Fitting a minibinder to a histidine kinase

How can a small protein grip a surface that mixes greasy side chains with charged and polar ones? This site, on a histidine kinase from Desulfuromonadales, offers isoleucines and prolines alongside lysines, serines and an aspartate. A binder has to cover nonpolar surface without stranding polar groups away from water.

Target sequence: MITLLIVDDSPIARQILKKCLPKEDNYSIIEACNGQEALEKFRQFRPEITFMDMTMPVMDGFQAIAEIKKLDPQAIIIAATADVQKKAKQRIADLGALMHLPKPASPKAVRDALAKAEQALREQI

Starting binder, a 66-residue minibinder: GPAVRRIYRDGVELMEAAADDDEYFDFLMPVTEEEIRRQAGDDPALAYRTIKRLREVMRRRRAARQ

Folding the sequences together gives this model.
Amino acid sequence: MITLLIVDDSPIARQILKKCLPKEDNYSIIEACNGQEALEKFRQFRPEITFMDMTMPVMDGFQAIAEIKKLDPQAIIIAATADVQKKAKQRIADLGALMHLPKPASPKAVRDALAKAEQALREQI
Amino acid sequence: GPAVRRIYRDGVELMEAAADDDEYFDFLMPVTEEEIRRQAGDDPALAYRTIKRLREVMRRRRAARQ
């Protein structure tokens, strides 16, 4: 069973992402409402896949990704953002995120992201 | 309460961003309605009024984009 950490300060955004998950798969879901809580829960639970909202007010997603990567350089993080500009995508990649996910989340985009993340997990052994 | 108001506002913004994609809009609306009911708890009148207002607002905004 794969454990997902979903980080977003909007309850509806977290609910939407949960509804996008493939129904045929069983995931254990952990939620966080800001970057600080995300780091605490990552340290405690070590989720296999993290969906990180990039615009949160307390500790923004960029800072949260950097801190998680210090704890685990192999952490698999999907960066969710509405900012699709090339420069923003490059900053996300430079931090070591696996990929970008456009907000609002959609079933197809989330399924594709999970497939890529699960392949990356398999390659880590 | 305040949680229901937050869900309503966030939901309008999300569905407005999806207004030109009918399939995606039809996916988002029931998710938002479900969350409104969840946050309203034992106050079904609050959930009903909030969902009714949401449906009317989104109907009007989608019609205006036509």

All structures and binding effects here are computed predictions, and none has been measured. Each mutant carries one swap in the binder and is compared with the reference, the best design so far. The first reference is the starting binder, which the modelling cannot place on the target with confidence.

1. Q: Is L14F likely to be harmful to binding? A: No, it is likely beneficial. The binder now takes up a defined position, with F14, on its first helix, lying against target I12, A13, I16 and P104. The broad ring plausibly anchors it on this nonpolar patch. This mutant becomes the reference.

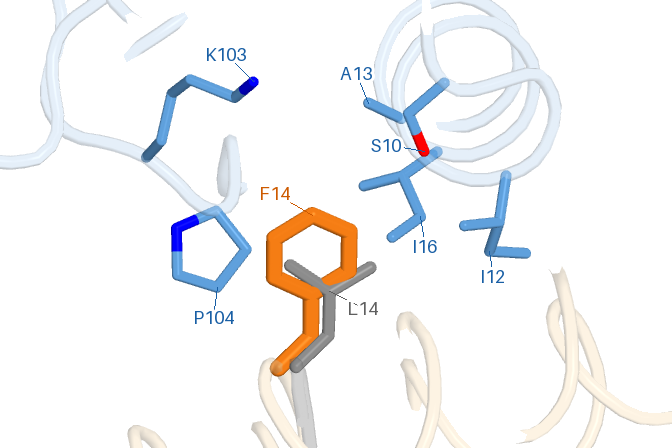
L14F beside target I12, A13, I16 and P104, with the old side chain gray, the new one orange and target residues blue. These views use one predicted model apiece and draw its polar contacts as dashes; the text counts only contacts that most of the models share.

2. Q: Does D10R compromise binding? A: Yes, binding is predicted to suffer. D10, on the binder's first helix, hydrogen-bonds to target S10 and rests against target I12. With arginine, no reliable placement emerges. A long, positive side chain probably cannot stand in for a short hydrogen-bond acceptor. The reference stays.

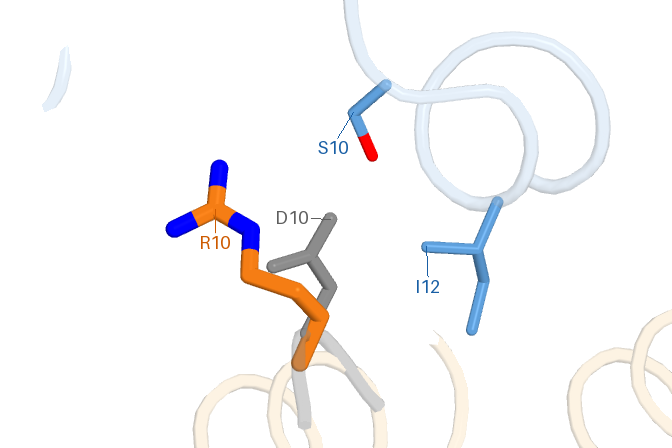
D10R with target S10 and I12.

3. Q: What would you expect from R38F? A: Expect roughly unchanged binding. R38, on the binder's second helix, only grazes target Q15, and phenylalanine finds no lasting partner. The position seems too peripheral for a ring to add anything, and the swap is not kept.

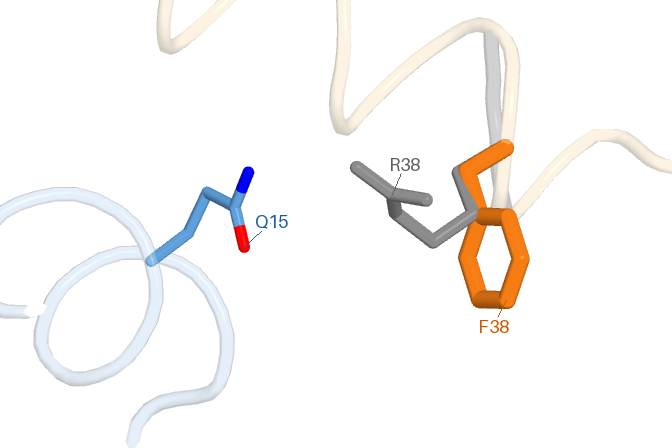
R38F with target Q15.

4. Q: Is binding gained or reduced with E35N? A: Greatly reduced, the prediction says. E35, on the binder's second helix, lies against target I12, and the asparagine mutant has no dependable binding position. The swap both shortens the side chain and removes its charge, so either change could be responsible. E35 stays.

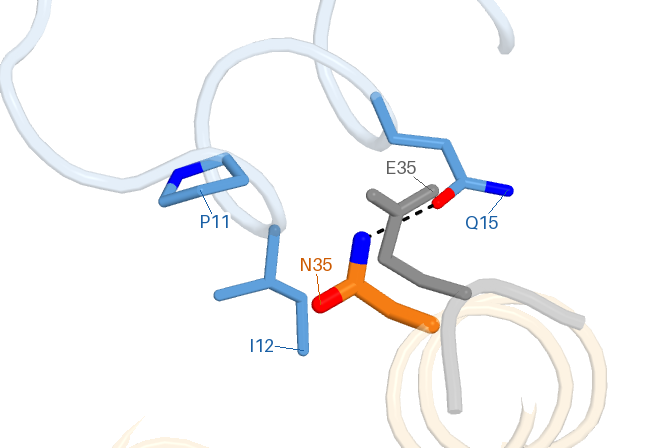
E35N with target P11, I12 and Q15.

5. Q: Does F27T strengthen the binder's hold? A: No, modelled binding gets far weaker. From the binder's second helix, F27 covers target K19, C20 and P107. With threonine, the placement becomes uncertain, presumably because a small, partly polar side chain cannot span that surface. F27 is retained.

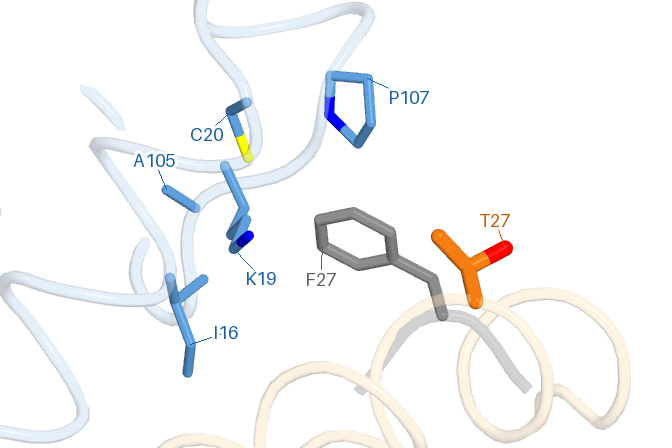
F27T laid onto the earlier design's pose, with target K19, C20 and P107.

6. Q: Is F14I likely to harm binding? A: No, it is likely neutral. Isoleucine keeps the contacts with target I12 and I16 but gives up A13 and P104. Meanwhile binder I7 meets target P11, and binder T32 settles against target I12, which may compensate. A ring is apparently not essential, though the contacts do not explain why isoleucine serves better than the original leucine. The reference keeps F14.

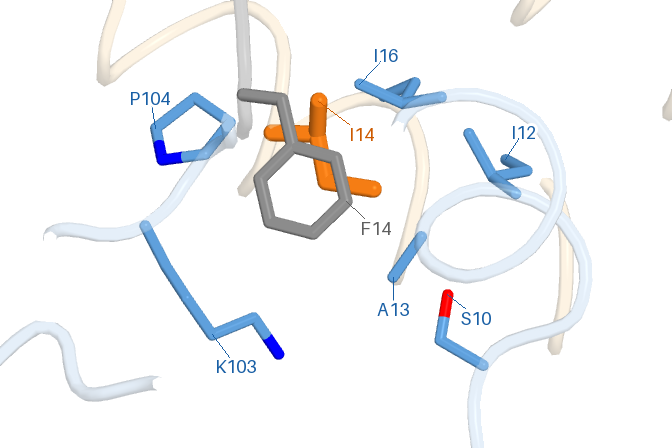
F14I with target I12, A13, I16 and P104.

7. Q: Does D10Y compromise binding? A: Yes, severely, according to the prediction. As with arginine, the binder can no longer be placed reliably. Both replacements are much larger than aspartate and lack its negative charge, suggesting that the spot beside target S10 and I12 suits a compact acid. D10 remains.

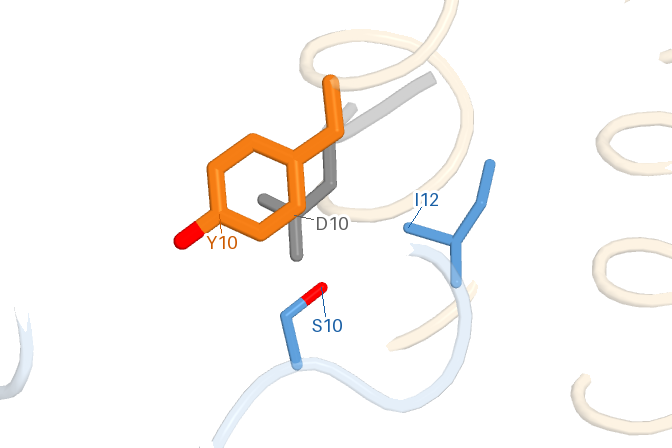
D10Y with target S10 and I12.

8. Q: What would you expect from V31W? A: Expect much weaker binding. V31, on the binder's second helix, nestles against target Q15, I16 and K19. The tryptophan mutant finds no convincing fit, probably because its large ring system holds the facing helices apart. The swap is dropped.

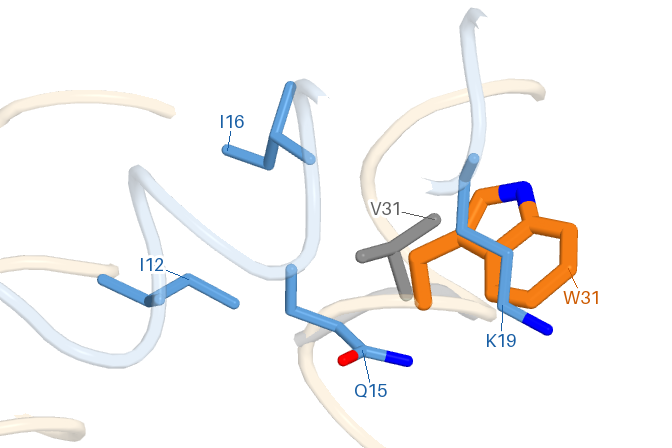
V31W laid onto the earlier design's pose, with target Q15, I16 and K19.

9. Q: Is binding gained or reduced with T32I? A: Gained, in the prediction. T32, on the binder's second helix, only brushes target I12, whereas isoleucine packs against it. Binder I7 also picks up target P11. Trading a hydroxyl for more hydrocarbon keeps the branched shape and plausibly buries target I12 better. This mutant, carrying L14F and T32I, is the new reference.

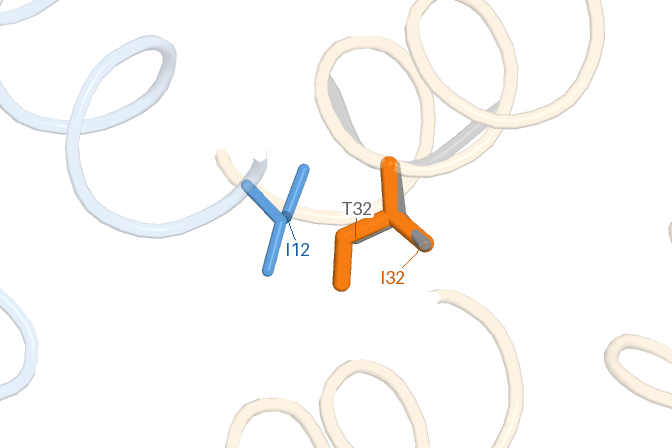
T32I with target I12.

10. Q: Does E35D strengthen the binder's hold? A: No, predicted binding gets weaker. Aspartate still touches target I12, but binder I7 loses its contact with target P11. The charge is preserved and the side chain is one carbon shorter, so reach appears to matter. The reference is unchanged.

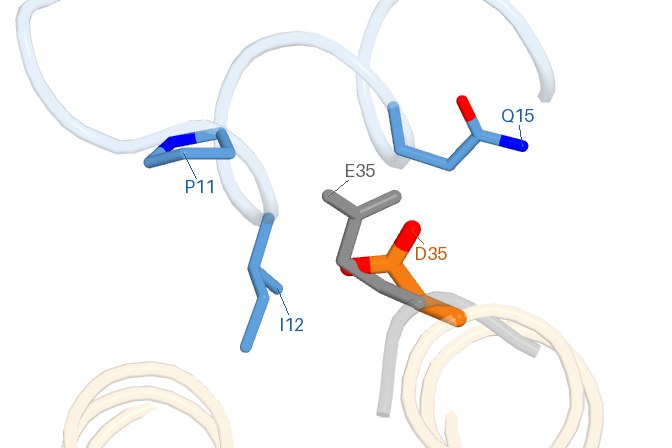
E35D with target P11, I12 and Q15.

11. Q: Is L28Q likely to harm binding? A: Yes, it is likely very harmful. L28, on the binder's second helix, presses against target I16, and with glutamine the binding arrangement becomes uncertain. An amide here would probably give up water without finding a hydrogen-bond partner. L28 stays.

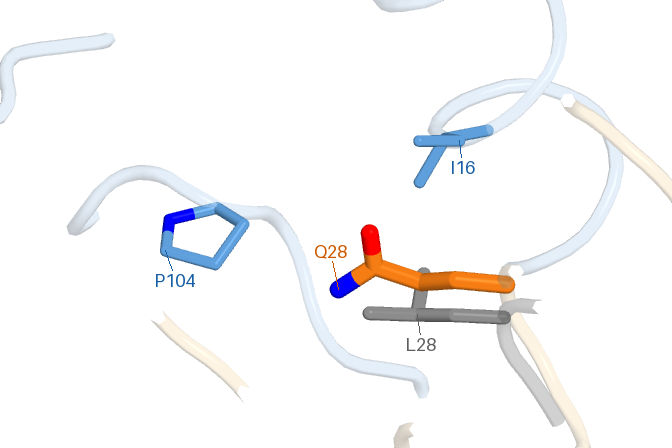
L28Q with target I16 and P104.

12. Q: Does E34M compromise binding? A: Yes, computed binding is weaker. E34, on the binder's second helix, forms a salt bridge with target K19, while methionine merely skims target Q15 and K19. Binder R6 also loses its hydrogen bond to the backbone of target D9. That distant loss, or a greasy group among polar neighbours, may account for the decline. The swap is not kept.

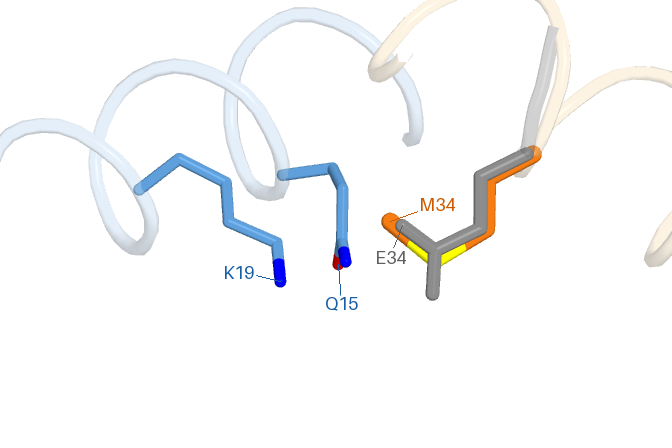
E34M with target Q15 and K19.

13. Q: What would you expect from Y24H? A: Expect much stronger binding. Y24, on the binder's second helix, lies along target loop residues P104, A105 and S106 and hydrogen-bonds to the backbone of P104 and A105. Histidine keeps the bond to A105 and the packing against P104 and S106. Elsewhere, binder F14 now reaches target K103, and binder L28 reaches target P104. The smaller ring may let its neighbours close in on the loop, outweighing the lost bond. Y24H joins L14F and T32I in the reference.

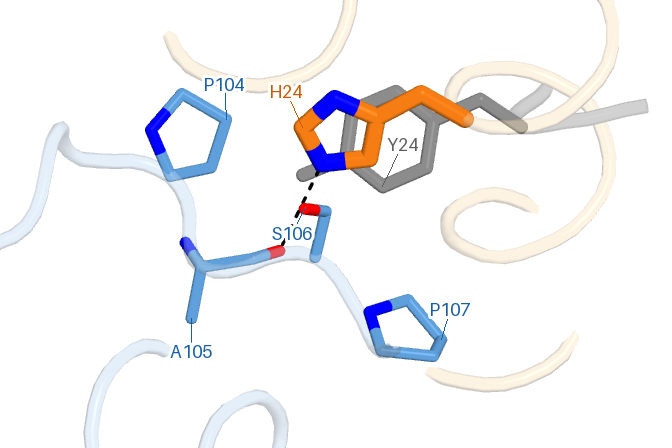
Y24H with target P104, A105, S106 and P107.

14. Q: Is binding gained or reduced with E34Q? A: Neither; it is predicted to be about the same. Glutamine loses the salt bridge and makes only glancing contact with target K19, so the charge pair appears dispensable in this reference. Methionine's poorer showing may reflect lost polarity, although it comes from an earlier reference. E34 is retained.

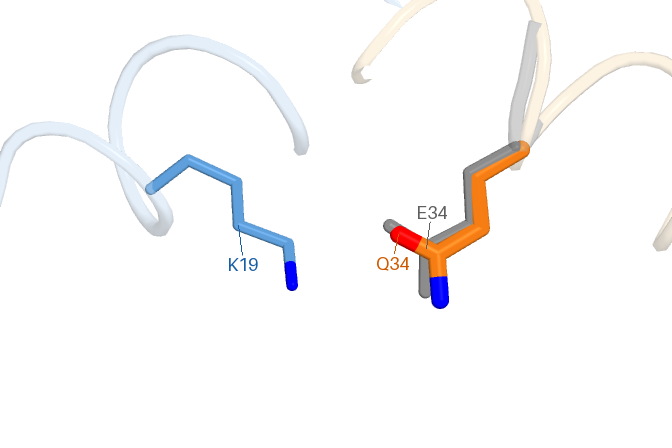
E34Q with target K19.

15. Q: Does I7V strengthen the binder's hold? A: No, modelled binding stays roughly where it is. On the binder's first helix, isoleucine and valine both rest against target I12, so the extra carbon seems to contribute little. The reference keeps I7.

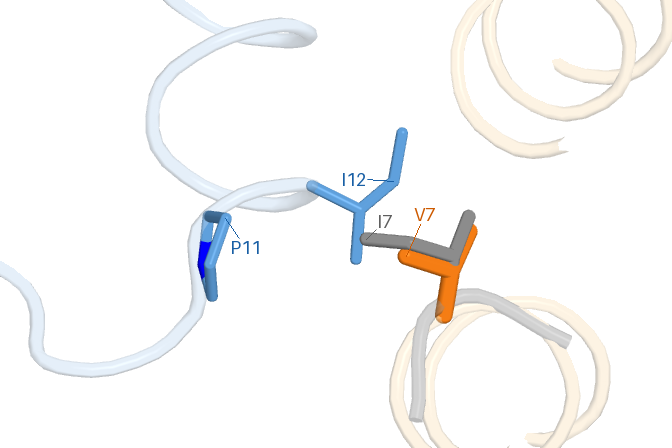
I7V with target P11 and I12.

16. Q: Is E35L likely to harm binding? A: Yes, it is likely to do substantial harm. Leucine touches target Q15 as well as I12, but binder R6 loses its salt bridge and backbone hydrogen bond with target D9, and binder D10 loses its bond to target S10. With asparagine and aspartate also faring worse, glutamate's length and charge together may help position the binder's neighbouring polar groups. The swap is dropped.

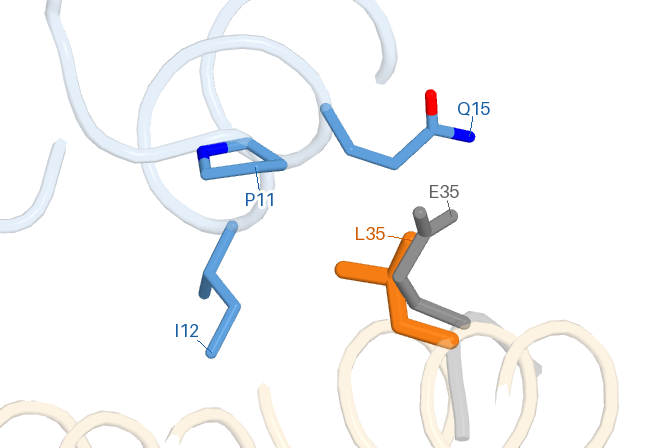
E35L with target P11, I12 and Q15.

The best design overall is the mutant carrying L14F, T32I and Y24H. It is predicted to bind far better than the starting binder, with a confidently modelled interface.

Final binder: GPAVRRIYRDGVEFMEAAADDDEHFDFLMPVIEEEIRRQAGDDPALAYRTIKRLREVMRRRRAARQ

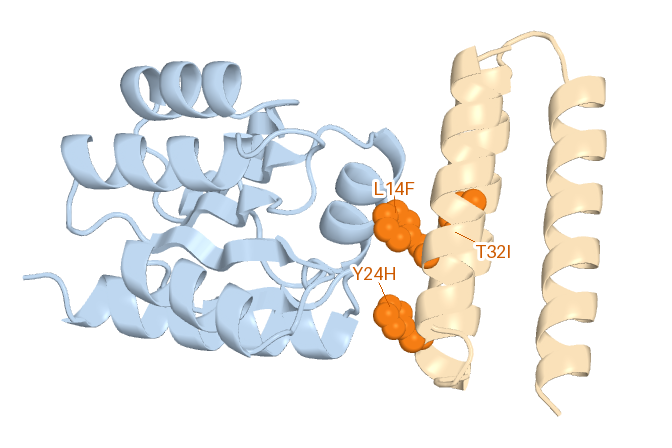
The whole final complex, with the target pale blue, the binder pale orange and the side chains that differ from the start as orange spheres.

What does this target want from a binder? The predictions favor a closely fitted nonpolar core around target I12, I16 and P104. On the binder, that means phenylalanine or isoleucine at 14, isoleucine at 32, leucine at 28 and a compact valine at 31, with isoleucine or valine at 7. Binder F27 extends the cover to target K19, C20 and P107, and binder A17 touches target P104. At binder position 24, they favor histidine over tyrosine, hydrogen-bonded to the backbone of target A105.

Around that core, they favor keeping the binder's polar residues: R6 paired with target D9, D10 bonded to target S10, and the full-length acid E35 beside target I12. Binder position 34 accepts glutamate or glutamine, and a ring at 38 adds nothing apparent. The changes they disfavor are polar replacements at 27 or 28, bulky ones at 10 or 31, greasy ones at 34 or 35, and a shorter side chain at 35.